Design review of a nanobody against an Aurantimicrobium muconolactone Delta-isomerase family protein

Target sequence: MSEFMVISTFKPGTDMSDVMKVVEEEKLKVKELQAAGRMGQIFLAVPQGKVFINLDAEDAVAAEAAVKELPMSAWWDLEVFTLSGKA

Starting nanobody, numbered sequentially along the chain: QVQLVESGGGLVQAGGSLRLSCAASGFTDDIDMLAWYRQAPGKEREWVAAILVMYEIPRYADSVKGRFTISRDNAKNTVYLQMNSLKPEDTAVYYCNVGAADKGGKTYDYWGQGTQVTVSA

Folding the sequences together gives this model.
């Protein structure tokens, strides 16, 4: 298991009324993944409109796949970073 | 009961600023989305800005990006729209919109009565 940060940003032109339809499913899935130890803390970069999602996974592909279990990820651009050390 | 109370509208010269407020009360479910819409005479109501509450993500229509800022008071169910560099084309009735979703995924929209913003040349 390695530690990852996945940065999610809503795609331009996303219709927020569509996003609204999955809010409750999103909340439930986040709780499920956190309870299973697959998803850690979520950090919010409010002025920049970005969500930082900490994960433990076997590799970067698995980390991205875990984030893609979130319904809102259908509207996200994702950047995946391996966290290999602390300063 | 649900109440949305809008304020802050008025007459302003082009290039000026206004700050709209919307106080939301009476909600029994969590608020999921806070938004502003506007409707000019003879036009369809159009979306202006929104906050997705769970992630605190603000979103803006292209026509207002860089000029308008949506924000909320964390301790109160109050949403704001700071409107800078106003143009005559921003003239409209501005409506507060609050969205909530139940556990079955059904959404409910609540609307204020609107506040007039008039931008003179």
């Amino acid at each position: 298991m390695s530690e990852f940060m996945v940065i999610s940003t809503f795609k331009p032109g996303t219709d927020m009324s569509d996003v609204m339809k999955v809010v409750e499913e999103e909340k439930l899935k986040v709780k499920e993944l956190q309870a299973a130890g697959r998803m850690g803390q979520i950090f919010l970069a409010v002025p920049q409109g970005k969500v930082f999602i900490n994960l433990d996974a076997e590799d970067a592909v698995a980390a991205e796949a875990a984030v893609k279990e979130l319904p809102m990820s259908a509207w996200w651009d994702l950047e995946v970073f391996t966290l290999s050390g602390k300063a | 009961q649900v109440q949305l109370v809008e304020s802050g509208g008025g007459l302003v010269q082009a290039g000026g600023s206004l700050r709209l407020s919307c106080a939301a009360s009476g909600f029994t479910d969590d608020i999921d989305m806070l938004a502003w819409y506007r409707q000019a005479p003879g036009k369809e109501r159009e979306w202006v800005a929104a906050i997705l509450v769970m992630y605190e993500i603000p979103r803006y229509a292209d026509s207002v990006k860089g000029r308008f800022t949506i924000s909320r008071d964390n301790a109160k169910n109050t949403v704001y729209l700071q409107m800078n560099s106003l143009k005559p084309e921003d003239t409209a009735v501005y409506y507060c919109n609050v969205g909530a979703a139940d556990k079955g995924g059904k959404t409910y929209d609540y609307w204020g009565q609107g506040t007039q913003v008039t931008v003179s040349a």

No measurements underlie this review; the structures and binding outcomes are all computational predictions.

The first mutant combined M54E and E56F in CDR2 with A100G and A101N in CDR3. Met54 had rested against target Glu26 and Lys27, and Glu56 against target Leu44 and Val46, while both alanines grazed the helix carrying target Met20. The mutant was predicted to bind far less avidly than the parent sequence, and no reliable complex emerged. Placing a carboxylate beside target Glu26 may have contributed, but no mutation was tested separately.

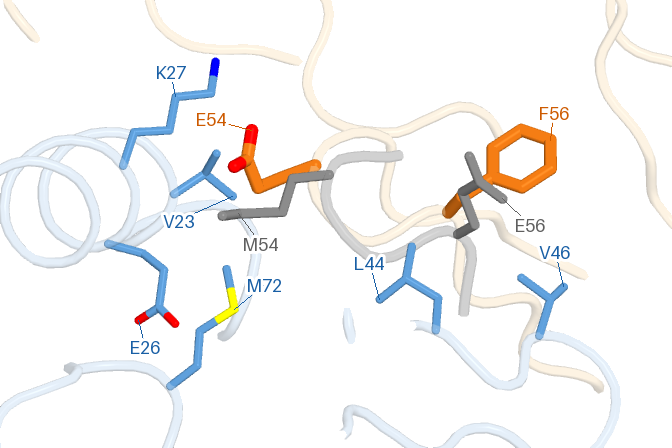
M54E and E56F near target Glu26, Lys27, Leu44 and Val46, with old side chains gray, new ones orange and target residues blue. Each close-up shows one of several predicted models, with close polar atoms joined by dashes; the discussion ignores those that don't recur across predictions.

T107K replaced a CDR3 threonine that lay against target Met20. It was annotated as neutral for predicted affinity and was not kept. The lysine reached target Lys21 and hydrogen-bonded to its backbone, and binder Ala101 settled against target Glu24. The new contacts may only have offset the lost one.

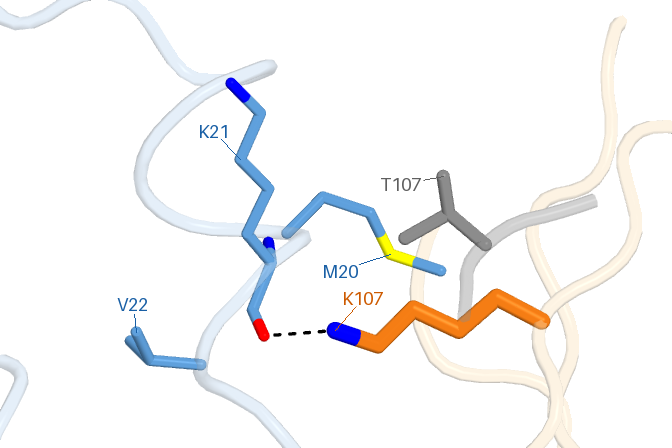
T107K with target Met20, Lys21 and Val22.

A50V enlarged a CDR2 residue that had no steady contact with the target. It helped predicted binding, and the mutant became the parent sequence. Val50 reached target Met16, so its extra methyl groups probably filled space beside that hydrophobic side chain. Elsewhere, binder Asp30 gained a salt bridge to target Lys27 while nearing the like-charged Glu24, binder Ala101 met target Glu24, and binder Leu52 lost target Val19.

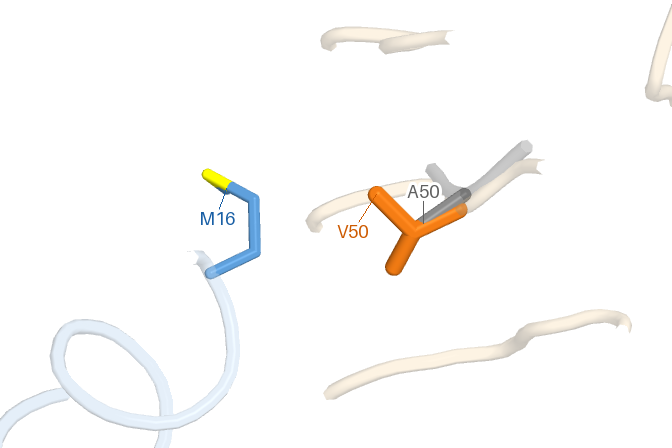
A50V beside target Met16.

D30S and D32N in CDR1 came with A100I and T107I in CDR3. Both aspartates had formed salt bridges to target Lys27 close to Glu24, and Asp32 also touched target Met20 and Val23. Thr107 lay on target Met20, which Ala100 only brushed. Predicted affinity declined from that of the parent sequence. Ser30 made no steady contact, Asn32 kept target Val23 and hydrogen-bonded to Glu24, Ile100 gained nothing, and Ile107 covered target Met20 and Lys21. Leaving target Lys27 without either acidic partner was a plausible cost.

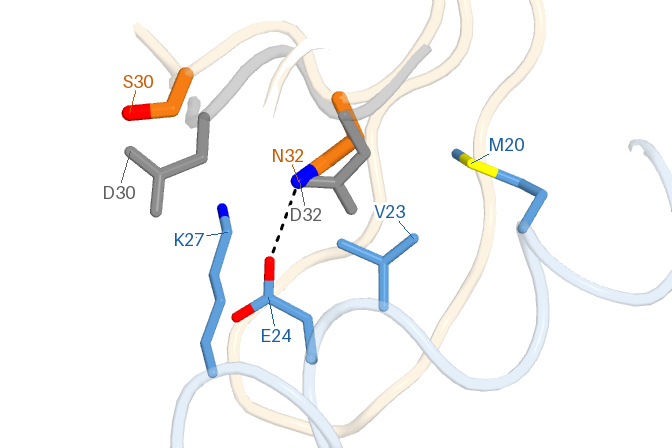
D32N and D30S with target Met20, Val23, Glu24 and Lys27.

D109N removed a charge from a CDR3 residue with no stable target contact. The mutant was expected to bind about as avidly as the parent sequence, which stayed in place. Asn109 just reached target Met20, while binder Asp32 lost its contact there. Position 109 seemed too peripheral for its charge to matter much.

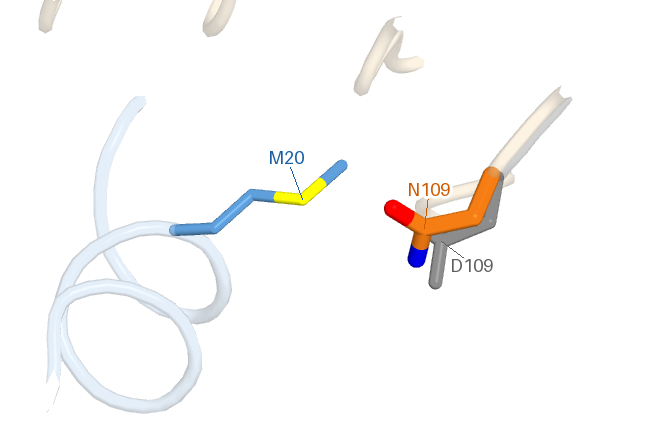
D109N near target Met20.

Another mutant carried D30S, Y55Q, G99A and Y108F. Asp30 had paired with target Lys27, and Gly99 and Tyr108 had skimmed target Met20. Tyr55, in CDR2, had hydrogen-bonded to target Glu26 while nestling among Leu44, Val51, Met72 and Trp76. The prediction classed this set as strongly affinity-reducing, with no dependable binding arrangement. Glutamine could not be expected to fill a hydrophobic pocket as an aromatic ring does, making Y55Q the leading suspect.

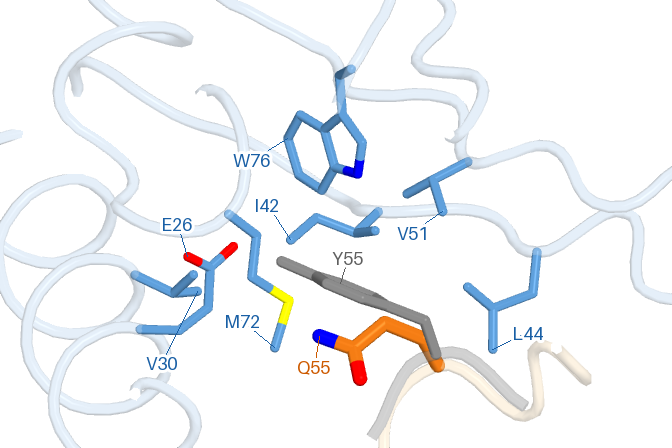
Y55Q among target Glu26, Leu44, Val51, Met72 and Trp76.

M33Q, E56S, I57D and G99D spanned all three CDRs. Met33 had lain across target Met16, Val19 and Met20, Glu56 against target Leu44 and Val46, and Ile57 against target Phe10, Gly49 and Val51; Gly99 lightly touched target Met20. Together the mutations badly hurt predicted binding, and the nanobody could not be placed with confidence. Polar and charged groups probably suited these greasy surfaces poorly, since burying them sheds water without supplying a replacement partner.

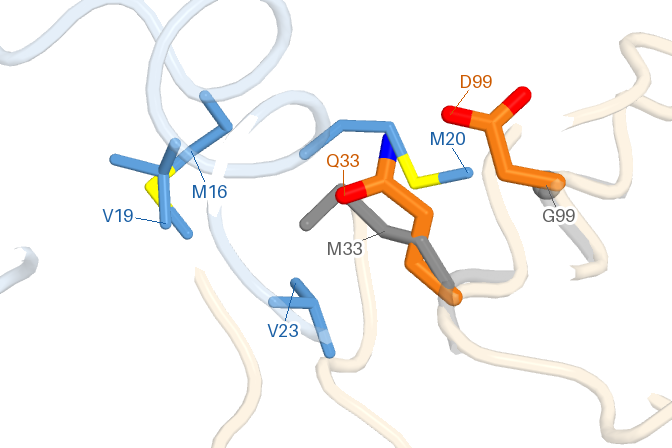
M33Q and G99D, overlaid on the parent pose, with target Met16, Val19, Met20 and Val23.

D32S was paired with A101F. Asp32 had contacted target Met20, Val23 and Lys27, and Ala101 sat against target Glu24. The result was a steep decline in predicted affinity. Ser32 retained only target Val23, while Phe101 spread over target Glu24 and Lys27. Binder Trp47 and Val50 gained contacts, but binder Met33 lost target Met16 and binder Glu56 lost target Val46. The bulky ring may have shifted the nanobody, although the lost salt bridge could also have mattered.

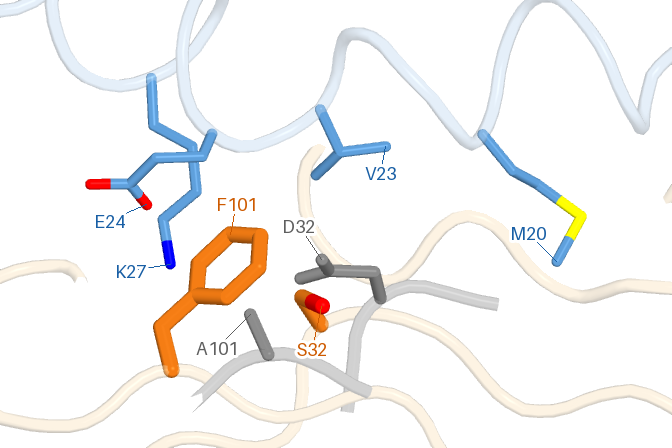
D32S and A101F with target Met20, Val23, Glu24 and Lys27.

E56Q and K103R altered a CDR2 residue lying on target Leu44 and Val46 and a CDR3 residue without steady contacts. This mutant was predicted to bind about as well as the parent sequence and was set aside. Gln56 preserved the same contacts, and Arg103 stayed unengaged. Position 56 apparently did not need its negative charge.

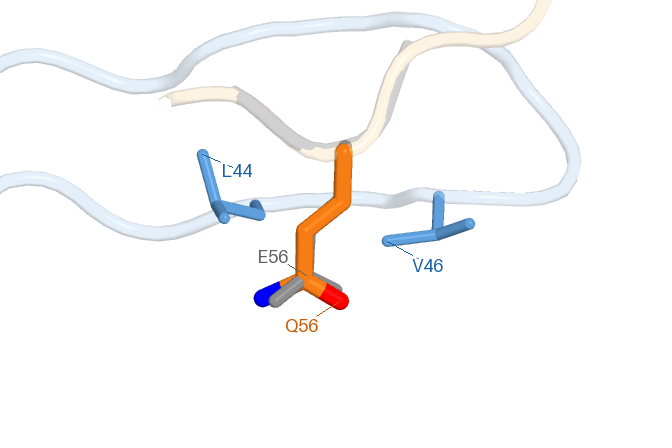
E56Q against target Leu44 and Val46.

A101L enlarged the CDR3 alanine beside target Glu24. Its computed annotation was affinity-reducing. Yet Leu101 touched target Met20 and Val23 as well as Glu24, and binder Leu52 regained target Val19. The contacts did not explain the loss, though together with the phenylalanine mutant it suggested that bulk was unwelcome here.

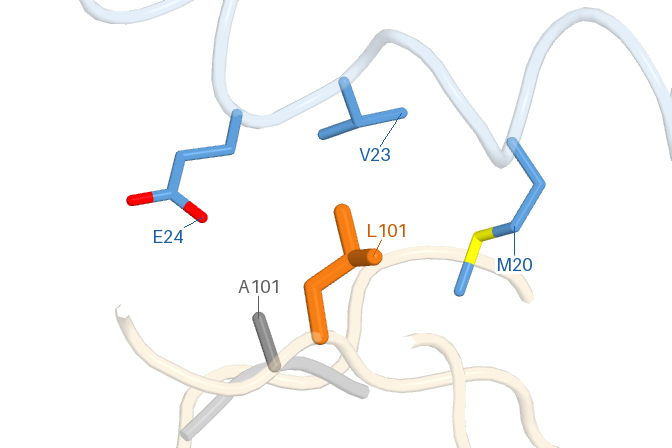
A101L with target Met20, Val23 and Glu24.

D32N and D109N were then combined. Asp32 had bridged to target Lys27 while sitting near Glu24, and Asp109 had no steady partner. The pair left predicted binding essentially unchanged and was not adopted. Asn32 stayed against target Met20 and Val23 and hydrogen-bonded to both Glu24 and Lys27; Asn109 remained free. Because an amide can both donate and accept hydrogen bonds, it plausibly made up for the salt bridge while removing a repulsion.

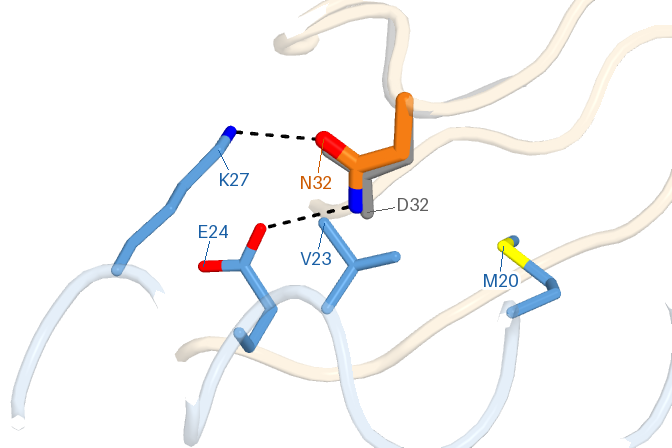
D32N with target Met20, Val23, Glu24 and Lys27.

D32N was also tried with G99A, changing the same Lys27-bound aspartate and the CDR3 glycine that grazed target Met20. Predicted affinity improved over the parent sequence, and both mutations were carried forward. Asn32 again hydrogen-bonded to target Glu24 and Lys27, and Ala99 sat firmly on target Met20. Framework Trp47 gained contact with target Asp15 and Met16, including a hydrogen bond to Asp15, while binder Met33 lost target Met16 and binder Asn32 and Thr107 lost target Met20. The earlier neutral D32N mutant pointed toward the added methyl at position 99, but G99A was never tested alone.

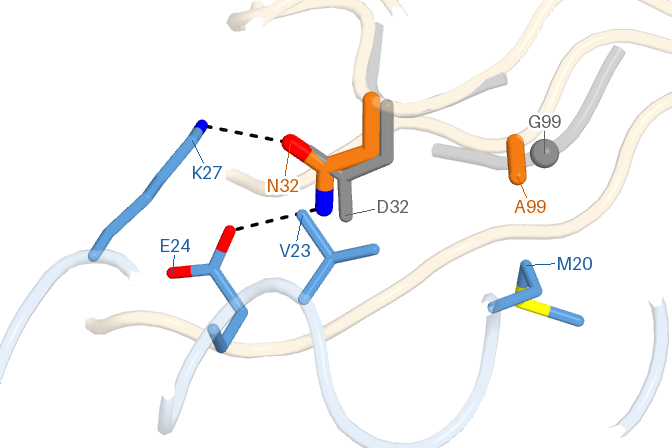
D32N and G99A with target Met20, Val23, Glu24 and Lys27.

N32L and Y55F each removed a polar group. Asn32 had hydrogen-bonded to target Glu24 and Lys27, and Tyr55 to target Glu26 from within its pocket. The mutant was expected to bind far less avidly than the parent sequence, and it yielded no trustworthy complex. Neither replacement could form those side-chain bonds, which probably left charged target groups unsatisfied. The two effects could not be separated.

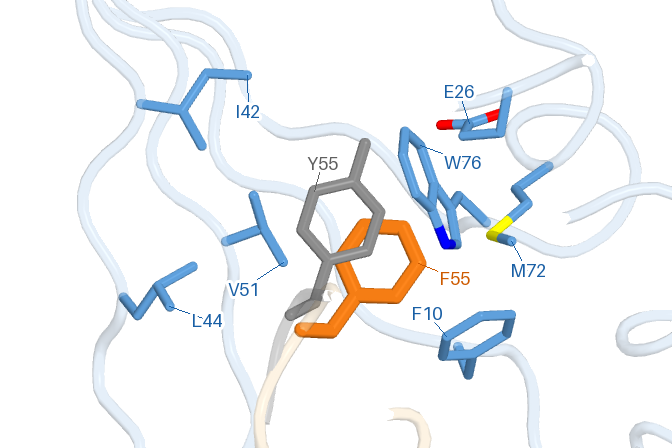
Y55F, overlaid on the parent pose, with target Phe10, Glu26, Leu44, Val51, Met72 and Trp76.

T107E put an acid on a CDR3 residue that by then only brushed target Glu24. It was predicted to be affinity-neutral and was dropped. Glu107 lay against target Glu24 without evident penalty. With lysine also tolerated, this position was probably exposed enough for water to screen either charge.

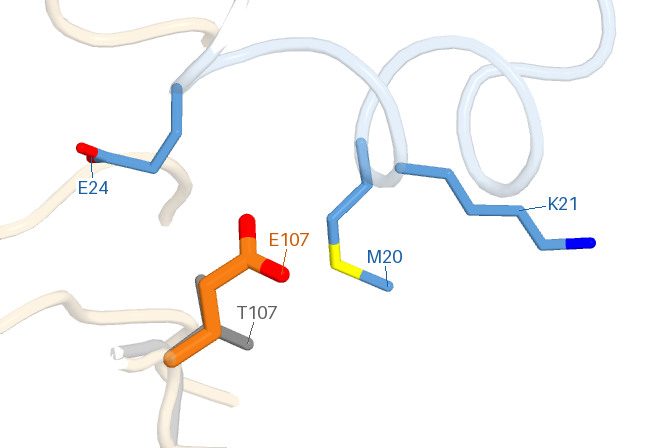
T107E near target Met20, Lys21 and Glu24.

L52Q and Y55I both fell in CDR2, where Leu52 had contacted target Phe10, Met16 and Met72, and Tyr55 had occupied the pocket beside target Glu26. They severely hurt predicted binding, leaving no credible docked structure. Glutamine brought polarity to a hydrophobic patch, and isoleucine lacked tyrosine's reach and hydroxyl; either might have been responsible.

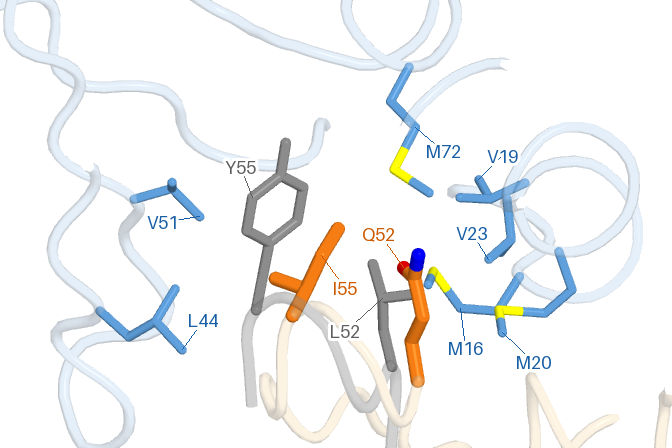
Y55I and L52Q with target Met16, Val19, Leu44, Val51 and Met72.

D30E, E56Q, A99N and D109N were introduced together. Asp30 had paired with target Lys27, Glu56 had lain on target Leu44 and Val46, Ala99 had touched target Met20, and Asp109 had no steady contact. The computed affinity rose above that of the parent sequence, and this mutant replaced it. Glu30, Gln56 and Asn99 kept their predecessors' partners, and Asn109 grazed target Met20, so the contacts offered little explanation. E56Q and D109N had appeared in neutral mutants, hinting at a role for position 30 or 99, or for the combined loss of negative charge.

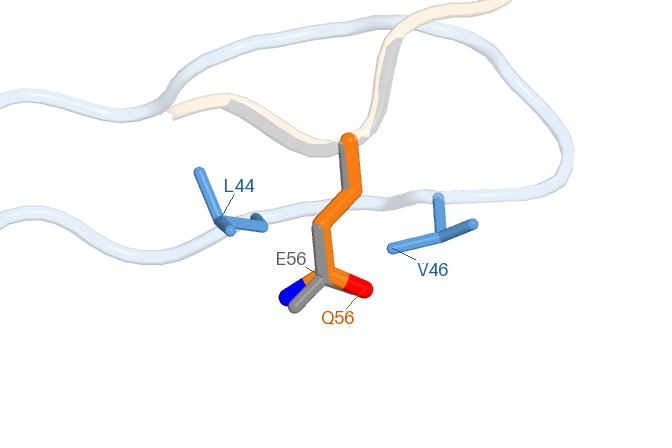
E56Q beside target Leu44 and Val46.

P58K and A101H changed a CDR2 proline that skimmed target Val46 and the alanine against target Glu24. The mutant was predicted to bind much less avidly than the parent sequence and was not kept. Lys58 had no steady contact, and His101 still touched target Glu24. Losing proline's rigidity may have loosened CDR2, and histidine may have been another overly large residue at position 101.

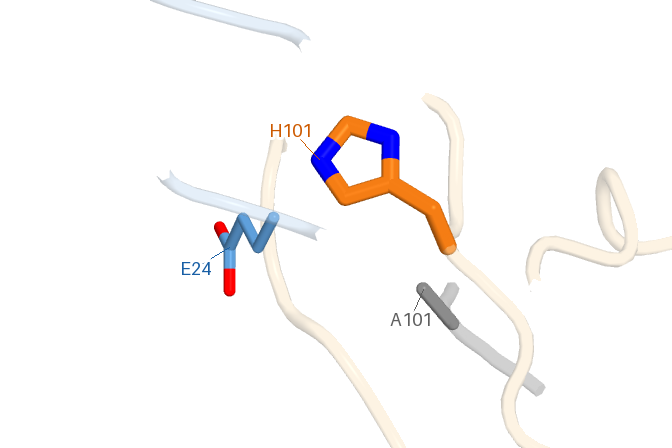
A101H beside target Glu24.

The best design overall carried D30E, D32N, A50V, E56Q, G99N and D109N. It had a confidently modelled interface and was predicted to bind far better than the starting nanobody.

Final sequence: QVQLVESGGGLVQAGGSLRLSCAASGFTDEINMLAWYRQAPGKEREWVAVILVMYQIPRYADSVKGRFTISRDNAKNTVYLQMNSLKPEDTAVYYCNVNAADKGGKTYNYWGQGTQVTVSA

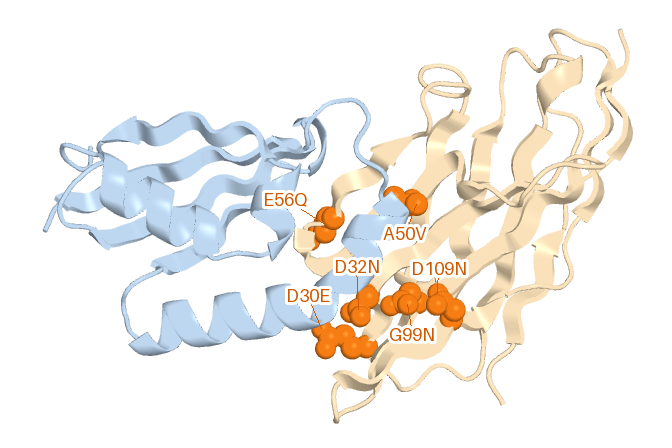
The final complex, with the target pale blue, the nanobody pale orange and side chains that differ from the start as orange spheres.

The predictions favored a largely hydrophobic CDR2 as the core of the interface. Tyr55 filled the pocket of target Leu44, Val51, Met72 and Trp76 and hydrogen-bonded to Glu26; every mutant replacing it fared far worse, though each carried other mutations. Binder Leu52 and Ile57 covered the surface around target Phe10, Met54 lay along target Glu26 and Lys27, and Arg59 bonded to the backbone of target Lys11. Val50 against target Met16 was the only gain isolated to a single mutation, and framework Trp47 adjoined it.

Along the target helix, the models favored an acid at binder position 30 for Lys27, asparagine at 32 for Glu24 and Lys27, and methionine at 33 with alanine or asparagine at 99 against Met20. Position 56 accepted glutamate or glutamine, and positions 103, 107 and 109 tolerated the substitutions in the neutral mutants. The predictions argued against enlarging Ala101 and, less directly, against replacing Pro58, putting polar groups at hydrophobic core positions, or stripping the polar partners from target Glu26 and Lys27.